The target is a zinc-ribbon 15 domain-containing protein from Candidatus Pacearchaeota.

Target sequence: MFFIFGWGHRNIKNFGQTLVQKCHVCSHISHFSLVRTRDWFTLFFIPIFPYETKYYLECPVCRNAFELEDEGNIEKLKEIAELIEKFDNKEVTKKELNKQYKILVKGLEKEEKREDEGDD

Starting nanobody, numbered sequentially along its chain: QVQLVESGGGLAQAGGSLRLSCAASGRISSKRLMAWFRQPPGKEREFVAAGSWSGRSTYYADSVKGRFTISRDNAKNTVYLQMNSLKPEDTAVYYCAAGRAYLFGWDEDKYYWGQGTQVTVSS

Predicted structure:
């Protein structure tokens, strides 16, 4: 029986727009996108299991991407992306968007400070 | 609270090398990006290099890519910038910074900054 297997099969998921920030590479201020890549082992060209999952914040102008390593921050960024998508789909008002965005961003900042104090 | 202290600056000839060090005191999250910026004479501060605490991710400005290498020693809480093939254009005050864990960006009031070390590259 002949087995056909492979590596480096990559799936990409774009969770949508997140934080507004300036890109140090291209200097444009934009909503960075949260992007996930998964690299798969394949057997007979079928993805069997993912062997590497990474998350990035990607500048939409120059496509430079910055890897995210913290799961807590990744989950907060997913919440921000979902909130912005709801606003784009008219499921929340602009007032509600601004309120919830500020809460989520403040949560990221608090988590960052807490990790500075207790990161062992 | 958190202090970053740069060292290793000085005079170099074009084509030479220098290694900058940035020692961190106090508690800095291991998930922050550590970065180097520089301010050339009469110009705005510009990004040079950044690296994740794990060392897995590194980022370089195009002007230094292939010549400069960021690295770290987590046991010593120290970040390094190895600068090879130096050019007179690399003359600047170099600053170490600890950036945000989820942003690699321009929100400088959220960064921890060092006081800077002078690098001068002569022809």
């Amino acid at each position: 029986m002949f087995f056909i297997f492979g590596w480096g099969h990559r799936n990409i998921k774009n969770f949508g727009q997140t934080l507004v920030q300036k890109c140090h590479v291209c200097s444009h201020i934009s909503h960075f996108s949260l992007v996930r890549t998964r690299d798969w082992f394949t057997l007979f060209f079928i993805p069997i299991f993912p062997y590497e999952t990474k998350y990035y914040l990607e500048c939409p102008v120059c496509r430079n991407a910055f890897e995210l390593e913290d799961e807590g921050n990744i989950e907060k960024l997913k919440e921000i992306a979902e909130l912005i998508e709801k606003f784009d789909n008219k499921e929340v008002t602009k007032k509600e968007l601004n309120k919830q965005y500020k809460i989520l961003v403040k949560g990221l900042e608090k988590e960052e400070k807490r990790e500075d104090e207790g990161d062992d | 609270q958190v202090q970053l202290v740069e060292s290793g600056g000085g005079l170099a000839q074009a084509g030479g090398s220098l290694r900058l060090s940035c020692a961190a005191s106090g508690r800095i999250s291991s998930k922050r990006l550590m970065a180097w910026f520089r301010q050339p004479p009469g110009k705005e501060r510009e990004f040079v290099a950044a690296g994740s605490w794990s060392g897995r991710s590194t980022y370089y400005a195009d002007s230094v890519k292939g010549r400069f290498t960021i690295s770290r020693d987590n046991a010593k809480n120290t970040v390094y910038l190895q600068m090879n093939s130096l050019k007179p254009e690399d003359t600047a005050v170099y600053y170490c910074a600890a950036g945000r864990a989820y942003l690699f960006g321009w929100d400088e009031d959220k960064y921890y900054w060092g006081q800077g070390t002078q690098v001068t590259v002569s022809s």

Every structure and outcome here is a computer's prediction, and none comes from an experiment.

In the binder's CDR1, S30 makes no lasting contact with the target. Is complex formation predicted to be favoured or disfavoured by S30R?

Result: Favoured, and this becomes the running best. The arginine finds no lasting partner either, so contacts don't explain the gain, though positive charge may suit this acidic surface.

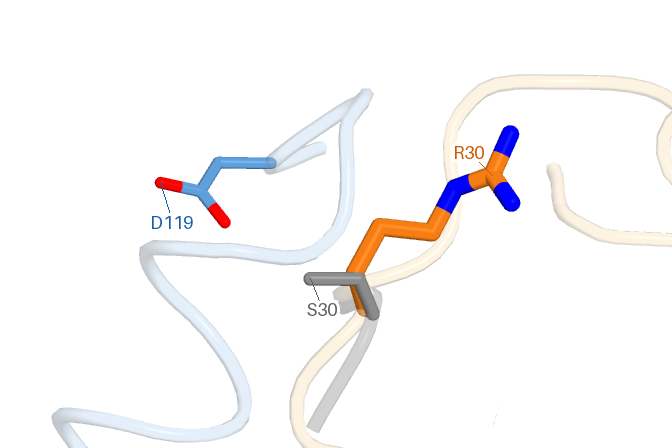
S30R near target D119, with the old side chain gray, the new one orange and target residues blue. Throughout, dashed lines are the polar contacts of just the one model drawn; the text goes by what most predictions agree on, which may be fewer bonds.

Binder S52 in CDR2 hydrogen-bonds to target E69. In CDR3, R100 forms salt bridges with target E109 and E112, while W106 grazes target K22 and K110 grazes E109. What do S52T, R100Y, W106Y and K110R together mean for target engagement?

Result: Probably stronger engagement, and all four are kept. The pose shifts: T52 rests against target E69, Y106 against L19 and Q21, and Y100 along E112, E115 and D116. R110 takes over the salt bridges to E109 and E112. Adding aromatic packing while preserving those charge pairs may help, but no swap can be credited alone.

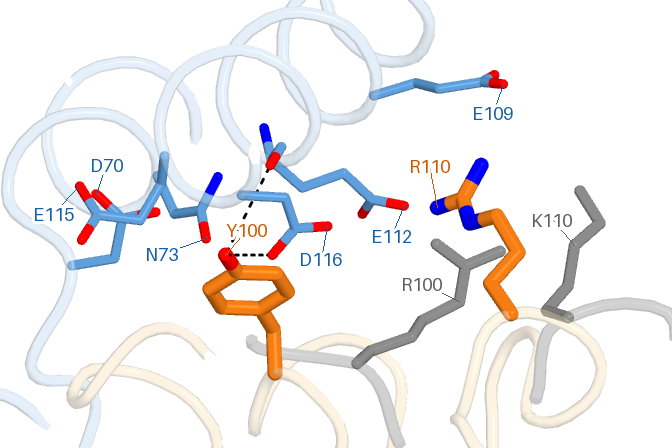
R100Y and K110R, with target E109, E112, E115 and D116.

In CDR3, binder E108 hydrogen-bonds to target H24. What's E108H likely to do to binding?

Result: Likely diminish it greatly, so the running best stands. The histidine has no steady partner. Even against an acidic target, a carboxylate seems useful where it can accept a hydrogen bond.

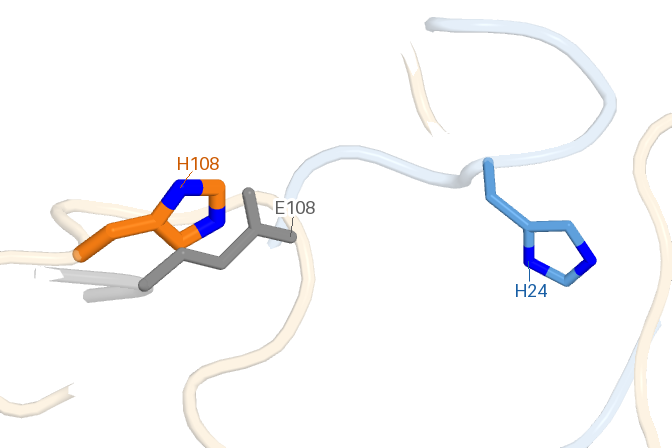
E108H, with target H24.

Binder G105, also in CDR3, makes a backbone-to-backbone hydrogen bond with target K22. Would G105R be expected to undermine what the running best already does well?

Result: Yes, severely, and it is dropped. The arginine lies against K22 without the backbone bond, and binder Y100 loses its hold on target E115 and D116. Glycine probably lets the loop approach the target's strand more closely than a side chain allows.

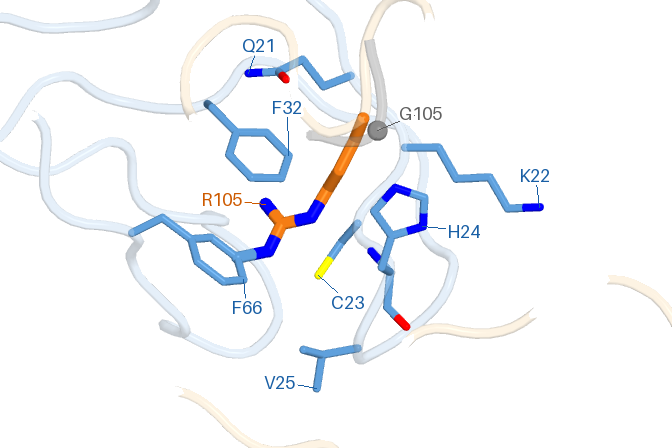
G105R, with target Q21, K22, C23 and H24.

In CDR2, binder S54 hydrogen-bonds to target E69. Does S54R raise predicted binding?

Result: It doesn't; predicted binding is about flat, and serine stays. The arginine forms no steady contact, even with that glutamate nearby. The serine's bond appears dispensable at this stage.

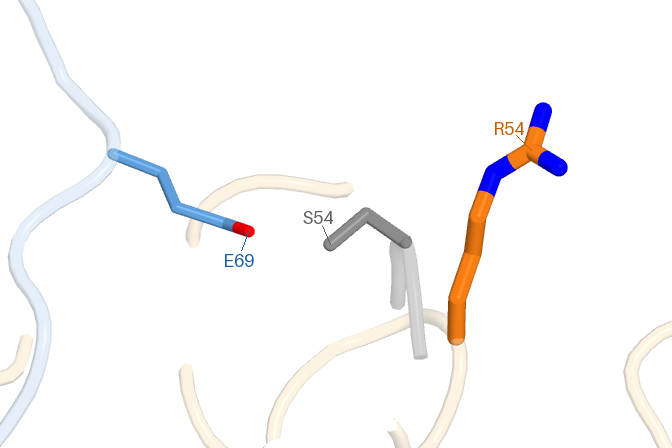
S54R, with target E69.

Binder R56 in CDR2 pairs with target E67 and bonds to the backbone of T53, but sits close to the positive K54. Binder E108 bonds to target H24, and R110 pairs with E109 and E112. Do R56W, E108L and R110K together favour or disfavour the predicted complex?

Result: They strongly disfavour it and are discarded. No reliable binding pose emerges. Losing E108 again is a plausible cause, but the three effects can't be separated.

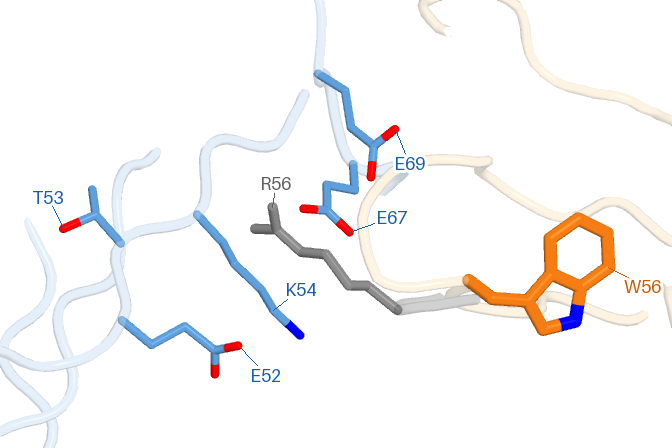
R56W laid onto the earlier design's pose, with target T53, K54 and E67.

Binder R56 therefore still lies between target E67 and K54. What is the consequence of R56S alone for engagement?

Result: Probably stronger engagement, giving a new running best. The serine hydrogen-bonds to E67, and binder Y59 gains a bond to the backbone of target A65. A small neutral hydroxyl seems to satisfy the glutamate without pressing a positive charge against K54.

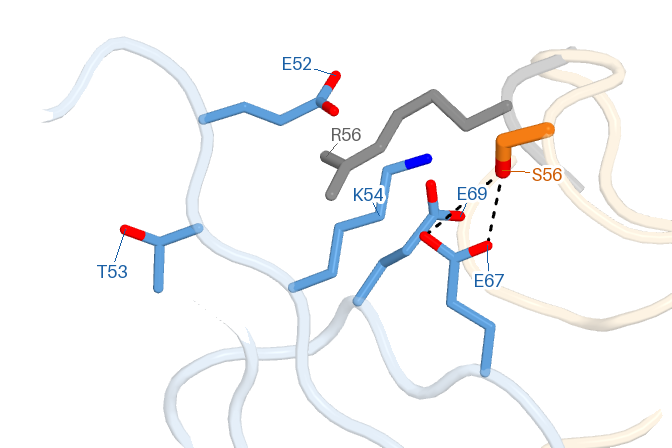
R56S, with target K54, E67 and E69.

In CDR3, binder G99 has no steady contact, A101 touches target F66 and L68 and bonds through its backbone to Q21, and Y112 only brushes D116. What are G99A, A101N and Y112R likely to do to binding?

Result: Likely enhance it, and all three are carried forward. A99 still has no partner, N101 rests on target L68, and R112 forms a salt bridge with D116. The backbones of binder W53 and S54 also gain bonds to target E69. The new charge pair is an appealing explanation, though this trial doesn't isolate it.

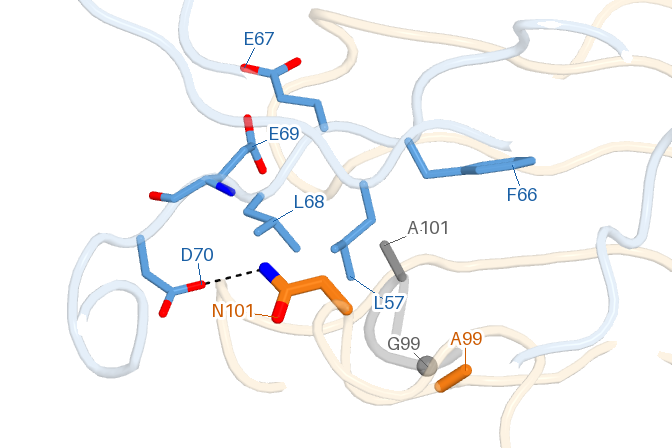
A101N and G99A, with target F66, E67, L68 and E69.

Binder S56 now hydrogen-bonds to both target E67 and E69. Is S56D predicted to undermine the running best?

Result: Yes, it undermines it, and serine is retained. The aspartate loses those bonds and puts a negative charge beside E69. With acids and a lysine nearby, this spot seems to prefer serine to either charged residue tried.

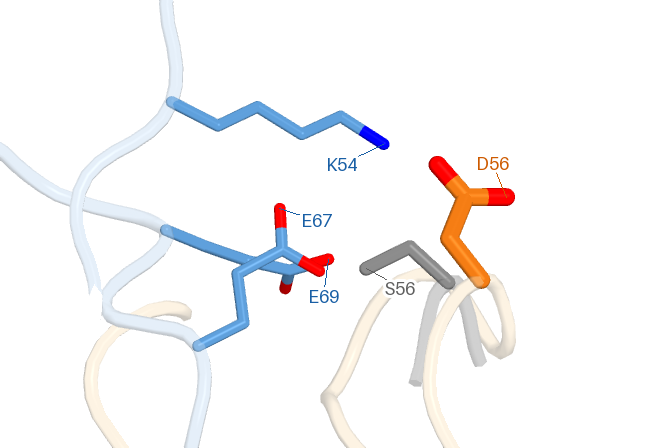
S56D, with target K54, E67 and E69.

In CDR1, binder K31 lies against target D70 and forms salt bridges with E111 and E115. Does K31P raise predicted binding?

Result: It doesn't; it lowers it sharply and is set aside. The binder has no dependable placement. Proline removes the charge and constrains the backbone, and either could be responsible.

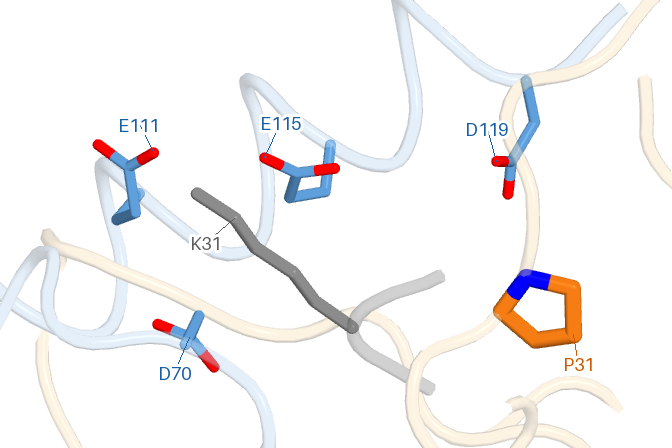
K31P laid onto the earlier design's pose, with target D70, E111 and E115.

Binder F104 in CDR3 sets its ring against target H24 and F66, while its backbone bonds to Q21. Is complex formation predicted to be favoured or disfavoured by F104Y?

Result: Heavily disfavoured, so phenylalanine stays. No convincing pose is found. Tyrosine adds only a hydroxyl, which suggests a snug site with little tolerance for a polar group.

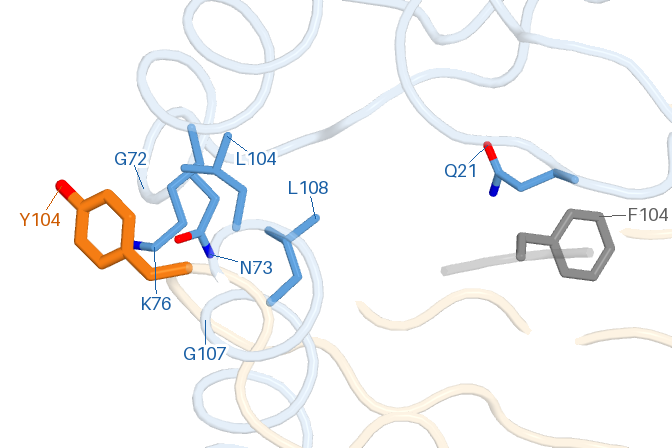
F104Y laid onto the earlier design's pose, with target Q21, N73 and L108.

Binder I28 in CDR1 has no lasting target contact. What do you predict for engagement with I28H?

Result: Probably much weaker engagement, and the swap is rejected. The histidine reaches target E115, but binder S29 loses its bond to that residue, and the backbones of W53 and S54 lose theirs to target E69. Isoleucine may support the loop's shape from within.

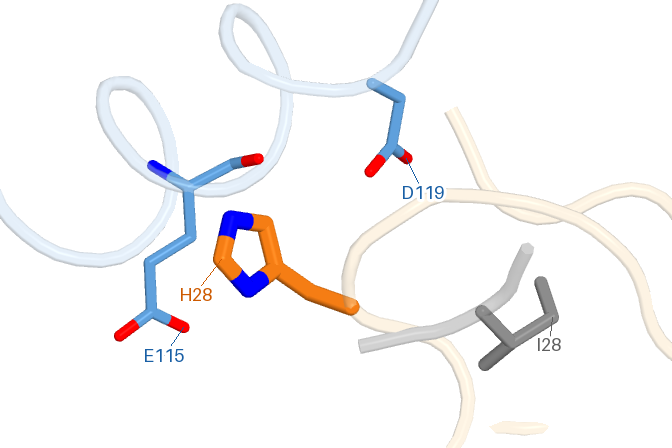
I28H, with target E115 and D119.

In CDR3, binder Y111 hydrogen-bonds to target H24. What's Y111Q likely to do to binding?

Result: Likely diminish it greatly, leaving the running best unchanged. The complex can't be placed with confidence. Glutamine can hydrogen-bond too, so the ring's reach or bulk may be what matters.

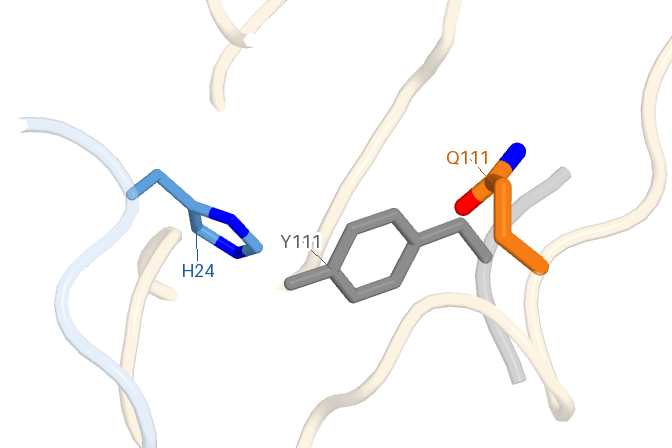
Y111Q, with target H24.

Along the target's helices, binder Y100 bonds to N73 and touches E111 and E112. Binder L103 lies on target L108, E109 and E112, and Y106 touches V105 and bonds to E109. Would Y100R, L103S and Y106W together be expected to undermine this?

Result: Yes, badly, and none is kept. R100 gains salt bridges to target E115 and D116, but S103 merely skims E112, and W106 touches L19 and V105 without bonding to E109. The new charge pairs apparently can't offset the lost packing and bonds, though the blame can't be assigned to one swap.

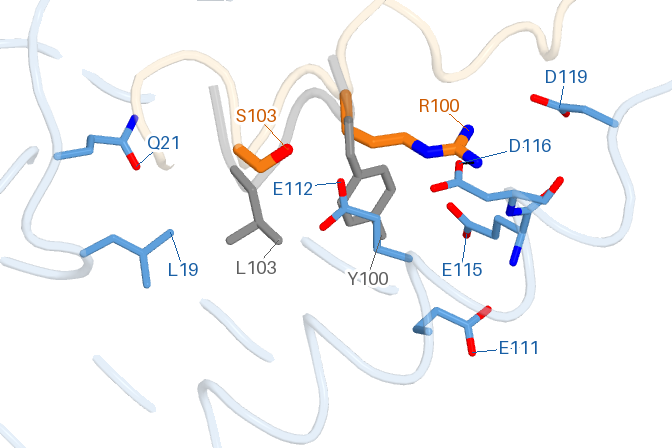
Y100R and L103S, with target E111, E112, E115 and D116.

Binder S54 bonds to target E69, Y100 to N73, and Y111 to H24. Do S54N, Y100F and Y111R together raise predicted binding?

Result: They don't; they lower it steeply and are dropped. No trustworthy pose results. Each swap removes a hydrogen-bonding hydroxyl, and the earlier loss with Y111Q makes that position a suspect without clearing the others.

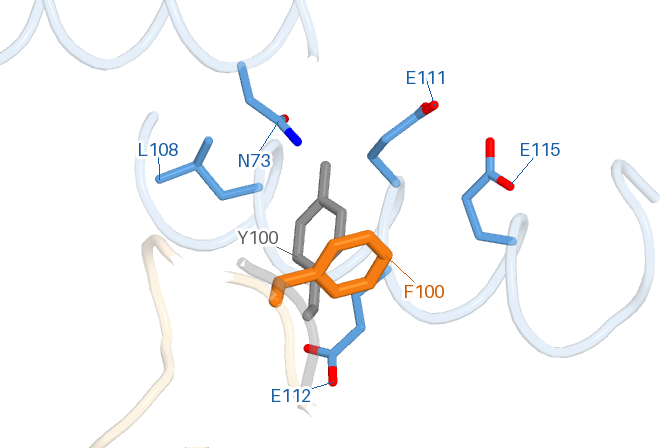
Y100F, with target N73, E111 and E112.

Binder K31 pairs with target E111 and E115, Y106 bonds to E109, R110 pairs with E112, and R112 pairs with D116. Do K31R, Y106W, R110K and R112Y together favour or disfavour the predicted complex?

Result: They strongly disfavour it, and the running best holds. The pose becomes uncertain. Three of these swaps reverse earlier accepted ones, so the precise fit along the acidic helix may matter, but the individual effects are unknown.

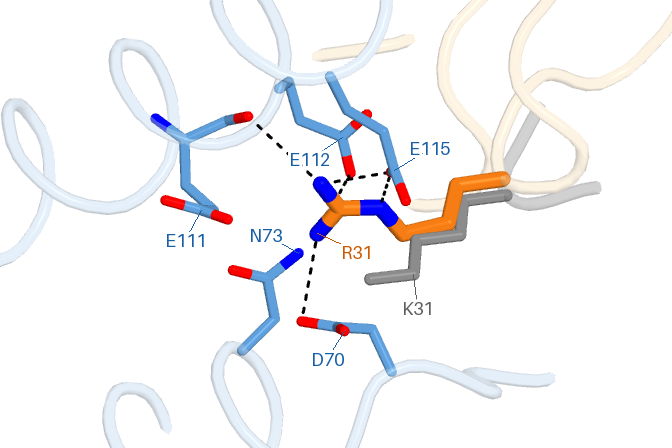
K31R, with target D70, E111 and E115.

Binder F104 still rests on target H24 and F66. What is the consequence of F104H for engagement?

Result: Probably far weaker engagement, with no reliable pose, so it is not adopted. Histidine is smaller than phenylalanine and tyrosine larger, but both are more polar. The site appears to want a purely hydrophobic ring.

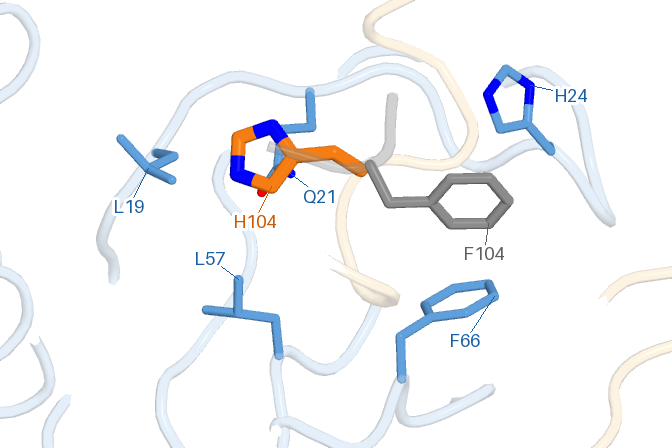
F104H laid onto the earlier design's pose, with target Q21, H24 and F66.

The overall best carries S30R, S52T, R56S, G99A, R100Y, A101N, W106Y, K110R and Y112R. It is predicted to bind far better than the starting nanobody, with a confidently modelled interface.

Final sequence: QVQLVESGGGLAQAGGSLRLSCAASGRISRKRLMAWFRQPPGKEREFVAAGTWSGSSTYYADSVKGRFTISRDNAKNTVYLQMNSLKPEDTAVYYCAAAYNYLFGYDEDRYRWGQGTQVTVSS

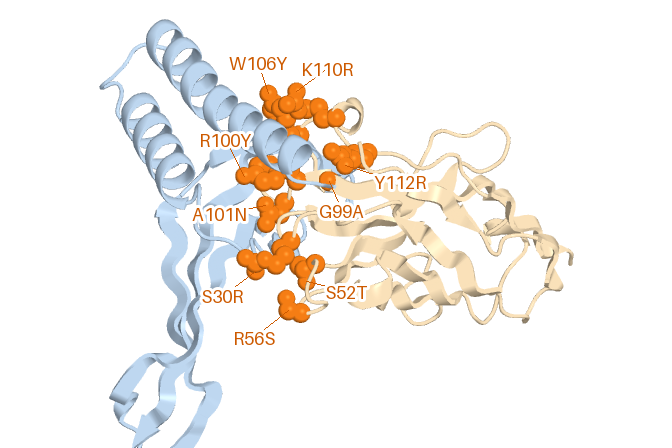
The whole final complex, with the target pale blue, the binder pale orange and side chains that differ from the start as orange spheres.

So what does this target want? The predictions favour a CDR3 that spans its strands and helices. On the strand side, that means phenylalanine at binder 104 against target H24 and F66, glycine at 105 for the backbone bond to K22, and E108 and Y111 beside H24. Toward the helices, binder Y100, Y102, L103 and Y106 supply the packing. Y102 nestles among target L68, I74, L77 and L108, although no trial varies it.

Along the acidic stretch from target E109 to D119, the predictions favour positive side chains that reach a partner, as binder K31, R32, R110 and R112 do. Near target E67 and E69 they favour small hydroxyl-bearing residues in CDR2, especially serine at 56. They argue against a charge at binder 56, a polar ring at 104, a bulky residue at 105, proline at 31, and disturbing I28 or the residues bonded to target H24. They also suggest that a salt bridge does not guarantee a gain, and that a residue with no target contact can still matter.